# Fitting a helical minibinder to bacterial thioredoxin

This site on bacterial thioredoxin poses a mixed chemical problem. A tryptophan, a methionine and an isoleucine offer nonpolar surface, but they lie among acidic side chains, an arginine and several polar groups. A binder has to cover the greasy parts while leaving their neighbors either water or a suitable partner.

Target sequence: MAKYIDLTQDTIEQTIKEGVSLVDFWAPWCGPCRMIAPVIEQLAQDFEGKAKICKVNTEDEQDLTMKYGIRSVPTILFVKDGEVLDQIIGATSKAALEEKLNTYL

Starting 94-residue binder: SNLSKEDEKLVRALRSFFYLHPLDGDFEVVREYVSEKYENIKSKRAKEKLLELMEKFLERIEKKIKIEEEGREKKIELAEKVREFVKEIREKVQ

Predicted starting complex, target first:
Amino acid sequence: MAKYIDLTQDTIEQTIKEGVSLVDFWAPWCGPCRMIAPVIEQLAQDFEGKAKICKVNTEDEQDLTMKYGIRSVPTILFVKDGEVLDQIIGATSKAALEEKLNTYL
Amino acid sequence: SNLSKEDEKLVRALRSFFYLHPLDGDFEVVREYVSEKYENIKSKRAKEKLLELMEKFLERIEKKIKIEEEGREKKIELAEKVREFVKEIREKVQ
């Protein structure tokens, strides 16, 4: 069963170094983050082998949150070969996320 | 500076919360989250850190209110001046 990848300070660079990654910065207290969580899970299944679907818990990963300039949650980054190419701030639809992912594949 | 690992984790979580939570967000989320963390804090030092974070958050809200009020006042002044200028140009176009 395909799963999203929980990223930490120690794992993120190697994970996003090559290929296309979606990185969801979220927090447990964030209602909109909980609303999109099922969508993130679906994308992990749908894009298995095509893109890495990742999550960063901002409560635990403050250094990553600061490093990537995250000022609100959810914020979703689209990364290709280690470079952040795009972002979506706030909750959005599965269709919008799919469109962005397909653009960078 | 000798916080337990548990108190340090709680303070870090609270700092993250106040950094990311919108300044025009839902107070019930703030109340619920902060109250839960407060009940688990053991040391007075960590409770004082929480209070400091809360006061800084309040300061950020108050600063944003002042900026928005000043911006509103400037827009009102501009609108009044533009309204008069429109009348002036309308007379010239006749």

Every structure and binding effect described here was predicted by computation, not measured.

In the starting model, binder helix 1 supplied most of the interface. Its L20 nestled among target W29, T58, T65, I70, R71 and S72. Binder F17 lay against target W29, and binder Y19 against target M66 and R71. Binder R12, A13 and S16 faced the target stretch from T58 to Q62, while Y33 and K37 on binder helix 2 engaged target E59. A script chose the mutations, and each step was built on and compared with the current lead, initially this design.

## Step 1: L20F and K37T

L20F with K37T was computed to be highly unfavorable. The variant had no reliable pose, so its new contacts could not be read. Phenylalanine may have crowded the leucine's niche, and threonine could not replace the lysine's salt bridge to target E59. Either could account for the drop.

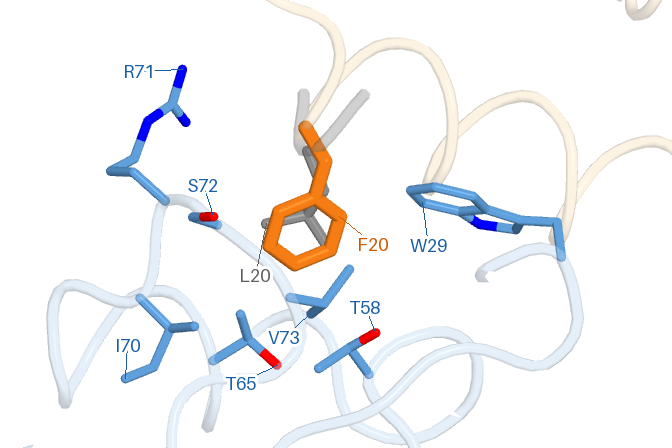
Binder L20F among target W29, T58, T65, I70 and R71, with the old side chain gray, the new one orange and target residues blue. Only one of the repeated predictions is pictured each time, with dashes for its possible hydrogen bonds; the discussion ignores those that don't recur across predictions.

## Step 2: F17I and L20Y

The F17I and L20Y variant was expected to be a much weaker binder, and it could not be placed with confidence. Isoleucine removed the ring that had rested on target W29, while tyrosine brought bulk and a hydroxyl to the leucine's niche. The starting design remained the current lead.

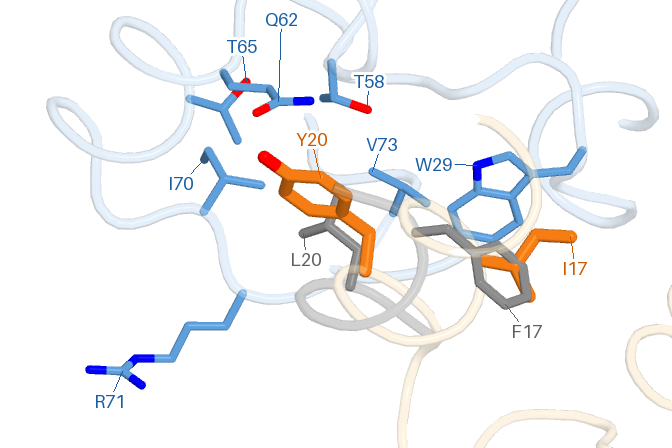
Binder L20Y and F17I beside target W29, T58, T65, I70 and R71.

## Step 3: Y33T and K63E

Y33T plus K63E left predicted binding about the same, and the pair was not kept. Threonine lost the tyrosine's hydrogen bond to target E59 and only grazed target W29, although binder V29 now met that tryptophan. Position 63, on binder helix 3, had no stable target contact in either form. The tyrosine therefore looked replaceable.

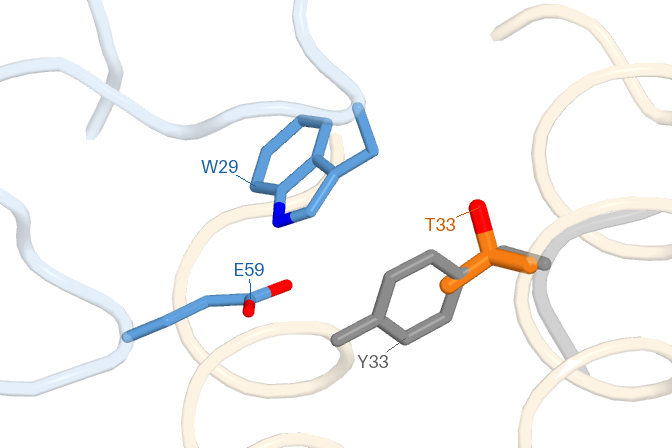
Binder Y33T near target W29 and E59.

## Step 4: H21V and G71N

H21V with G71N was predicted to improve binding, and the variant became the current lead. In the loop after binder helix 1, histidine had only brushed target W29, whereas valine packed against it. A compact nonpolar side chain plausibly suited the indole better. Binder loop position 71 made no lasting target contact before or after, but an indirect contribution could not be excluded.

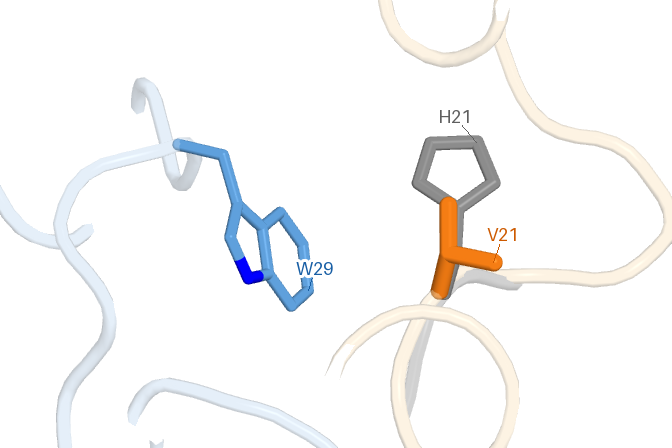
Binder H21V next to target W29.

## Step 5: R12F and F17I

The combination of R12F and F17I underperformed badly in silico and gave no dependable pose. Binder R12 had only skimmed target Q62 in the current lead, while binder F17 lay against target W29. Losing that aromatic pairing seemed the likelier cause, though phenylalanine at the polar edge may also have hurt.

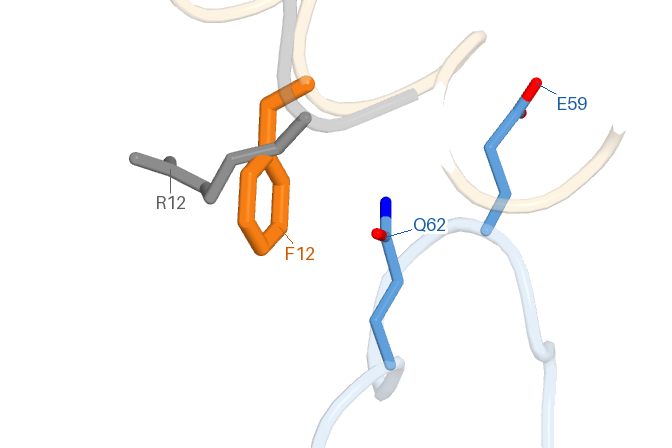
Binder R12F near target E59 and Q62.

## Step 6: Y19D and Y33R

Y19D and Y33R together were predicted to impair binding. Binder Y19 had both packed against and hydrogen-bonded to target R71, which the short aspartate scarcely reached despite its complementary charge. Binder R33 stayed on target W29 and formed a salt bridge with target E59, but binder K37 lost its own. One ion pair had apparently just replaced another.

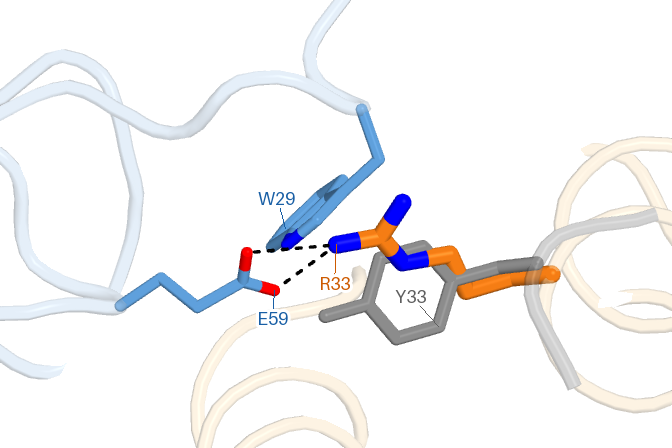
Binder Y33R alongside target W29 and E59.

## Step 7: F17R and L20I

With F17R and L20I, the design was expected to be a far weaker binder. No trustworthy complex emerged. Arginine put a charge where a phenyl ring had met target W29. Isoleucine kept the size and hydrophobicity of binder L20, but it branches closer to the backbone and may have fitted the niche poorly.

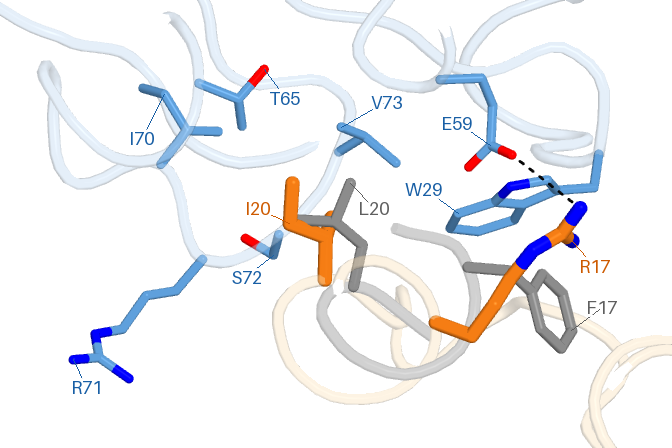
Binder L20I and F17R with target W29, E59, T65, I70 and R71.

## Step 8: A13R and Y33R

The A13R and Y33R pair was computed to be unfavorable. Binder R13 kept the alanine's contact with target E59 and added salt bridges to target E59 and D60. Binder R33 also paired with E59, and the bridge from binder K37 again disappeared. Several cations competing for one exposed acidic patch may not have repaid the cost of desolvating them.

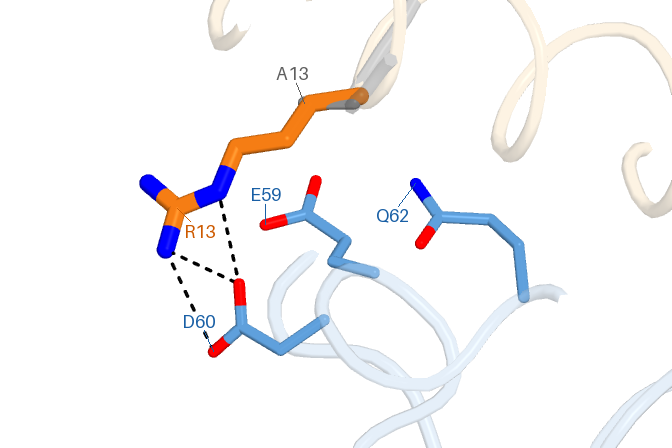
Binder A13R facing target E59, D60 and Q62.

## Step 9: S16F and K37L

S16F with K37L was predicted to impair binding severely, leaving the pose uncertain. The mutations removed two polar groups: the serine hydroxyl that had bonded to the backbone of target T58, and the charge paired with target E59. A rigid ring may also have been too bulky at binder position 16.

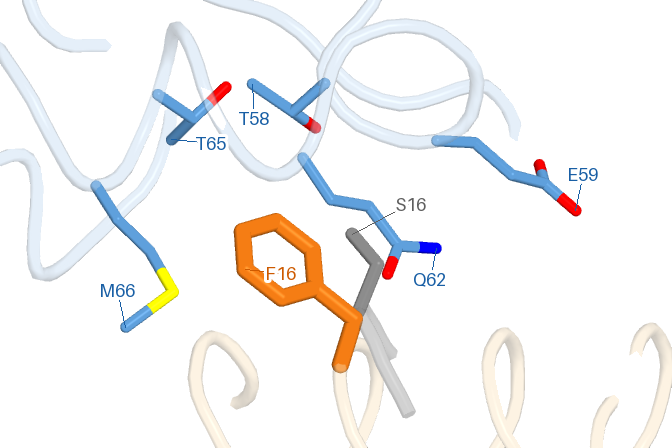
Binder S16F amid target T58, E59, Q62, T65 and M66.

## Step 10: F17K and Y19H

The variant carrying F17K and Y19H underperformed by a wide margin in silico. Its placement was too doubtful to interpret. Lysine was presumably a poor substitute for a flat ring against target W29, and the smaller histidine may not have reached target R71 as tyrosine had.

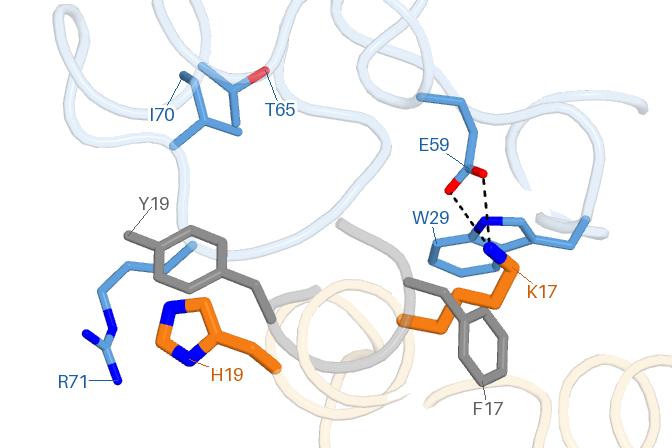
Binder Y19H and F17K near target W29, E59, T65, I70 and R71.

## Step 11: R15E and L20K

R15E plus L20K was computed to be strongly unfavorable, with no convincing bound arrangement. Binder R15 had made no persistent target contact, so suspicion fell mainly on L20K, which would push a charge into a closely packed niche. The charge reversal on helix 1 could still have contributed.

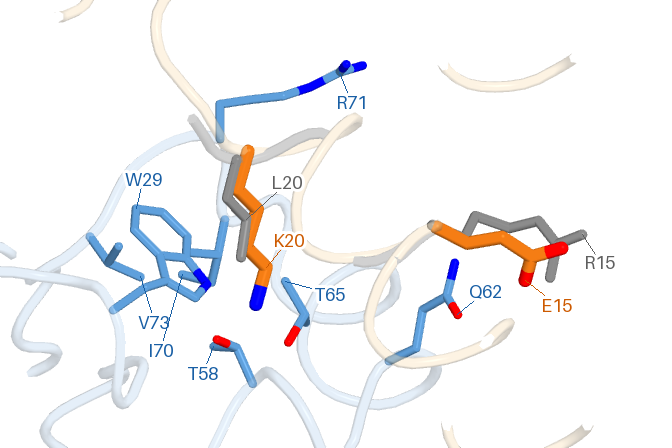
Binder L20K and R15E, laid onto the earlier design's pose, with target W29, T58, T65, I70 and R71.

## Step 12: F17Y and Y33T

F17Y with Y33T was expected to make a much weaker binder. Binder Y17 still lay on target W29, but binder T33 hardly touched it and binder V21 lost its packing there. Binder A13 and L20 also lost contact with target E59 and T65, respectively. Since Y33T had been tolerated in step 3, the added hydroxyl at position 17 was the likelier culprit, perhaps by shifting the helix.

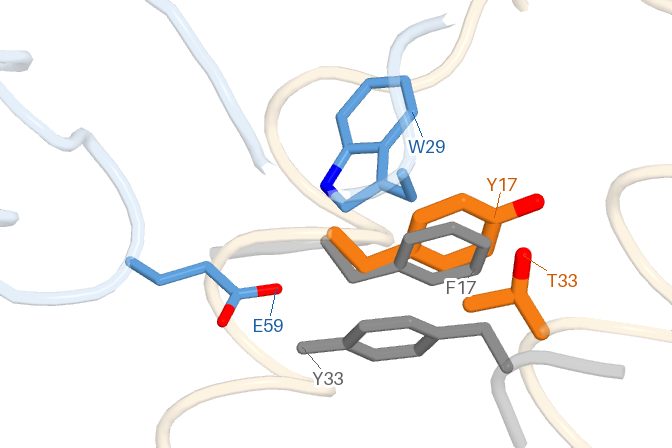
Binder Y33T and F17Y beside target W29 and E59.

## Step 13: S16M and V86A

The S16M and V86A variant outperformed the current lead in silico and replaced it. Methionine traded the serine's hydrogen bond for packing against target T58, Q62, T65 and M66. Binder Y19 also gained contact with target M66, and binder V29 with target W29.

A flexible nonpolar chain may have filled space that phenylalanine could not, although step 9 had also removed binder K37. Position 86, on binder helix 4, had no regular target contact, and its effect was not isolated.

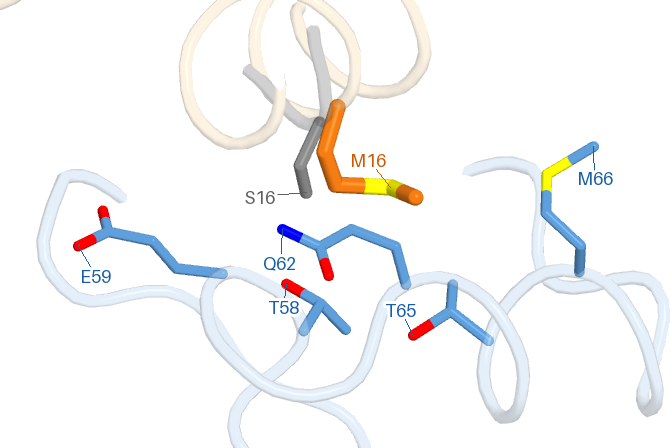
Binder S16M amid target T58, E59, Q62, T65 and M66.

## Step 14: F17W and Y19E

F17W and Y19E were predicted to impair binding sharply, and no reliable pose was found. Tryptophan preserved aromatic character but may have been too large beside target W29. Glutamate offered target R71 an opposite charge while giving up the ring that had covered both it and target M66.

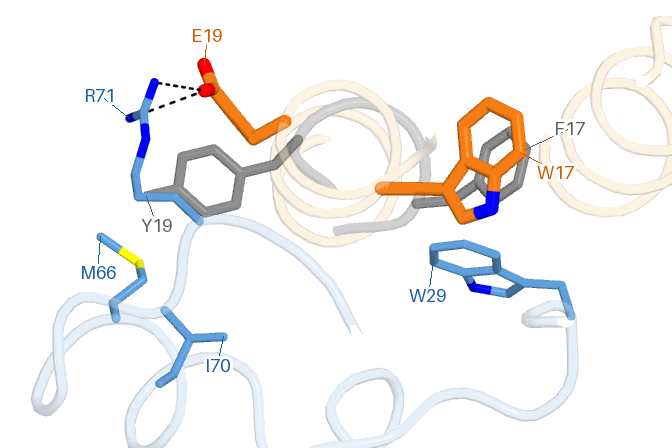
Binder Y19E and F17W with target W29, M66, I70 and R71.

## Step 15: F17G and Y19F

Combining F17G with Y19F was computed to be very unfavorable. Glycine left almost no contact with target W29 and may also have loosened helix 1. Binder F19 kept the packing against target M66 and R71 but lost the hydrogen bond to R71. A new hydrogen bond from binder R12 to target Q62 did not compensate. The missing ring at position 17 was probably the larger loss.

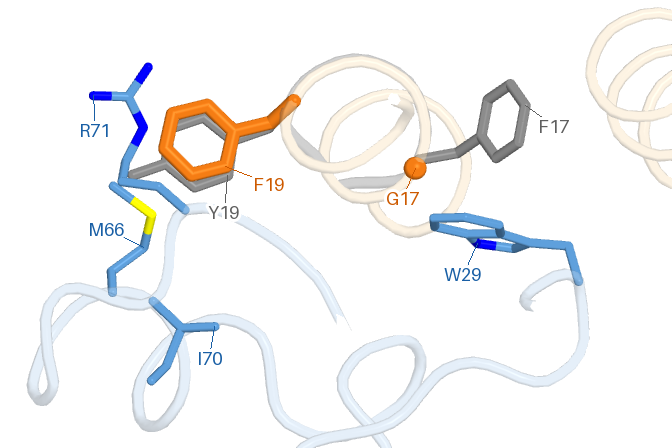
Binder Y19F and F17G near target W29, M66, I70 and R71.

## Step 16: Y33T and E69P

With Y33T and E69P, the design was expected to be a stronger binder, and both were kept. Threonine packed against target W29 but gave up the tyrosine's contacts with target E59. Binder R12 gained packing and a backbone hydrogen bond with target Q62. Meanwhile, binder M16 lost contact with target T58 and M66, and binder V29 with target W29.

These contacts did not clearly explain the gain. Binder position 69 never steadily engaged the target, but proline may have stiffened its loop. Alternatively, T33 may have fitted better here than in steps 3 and 12, now that M16, F17 and V21 were all present.

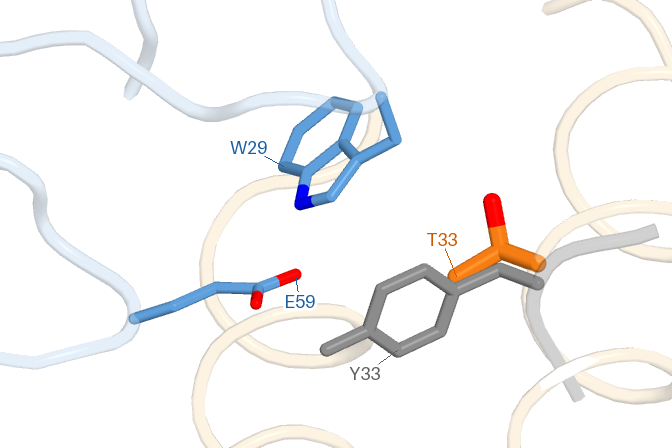
Binder Y33T with target W29 and E59.

## The final design

The best design overall came from step 16 and carried S16M, H21V, Y33T, E69P, G71N and V86A. It far outperformed the starting design in silico, and its interface was predicted with confidence.

Final sequence: SNLSKEDEKLVRALRMFFYLVPLDGDFEVVRETVSEKYENIKSKRAKEKLLELMEKFLERIEKKIKIEPENREKKIELAEKVREFAKEIREKVQ

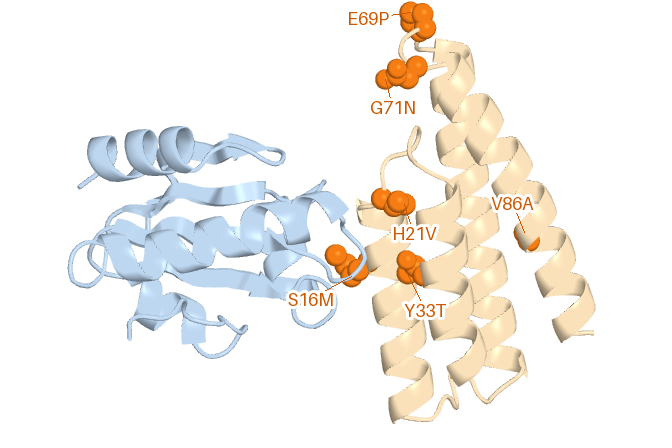
The whole final complex, with the target pale blue, the binder pale orange and side chains that differ from the start as orange spheres.

## What this target wants from a binder

The predictions favored a closely fitted nonpolar center, with binder F17 against target W29 and binder L20 among target W29, T58, I70, R71 and S72. Every variant that altered either fared far worse in silico, even with conservative replacements, though each carried two mutations.

Around that center, the favored binders had a flexible methionine at 16 against target Q62 and T65, and a small hydrophobic valine at 21 against target W29. They kept tyrosine at 19, which in the final model lay on target R71 and hydrogen-bonded to the backbone of target I70. Binder position 33 accepted tyrosine or threonine. At the polar edge, they retained binder R12 against target Q62, with the small A13 and the charged K37 of the binder meeting target E59.

The predictions argued against resizing or charging binder positions 17 and 20, swapping the ring at 19 for an acid, and crowding extra arginines around target E59. On the whole, they favored modest additions of nonpolar packing over additional salt bridges.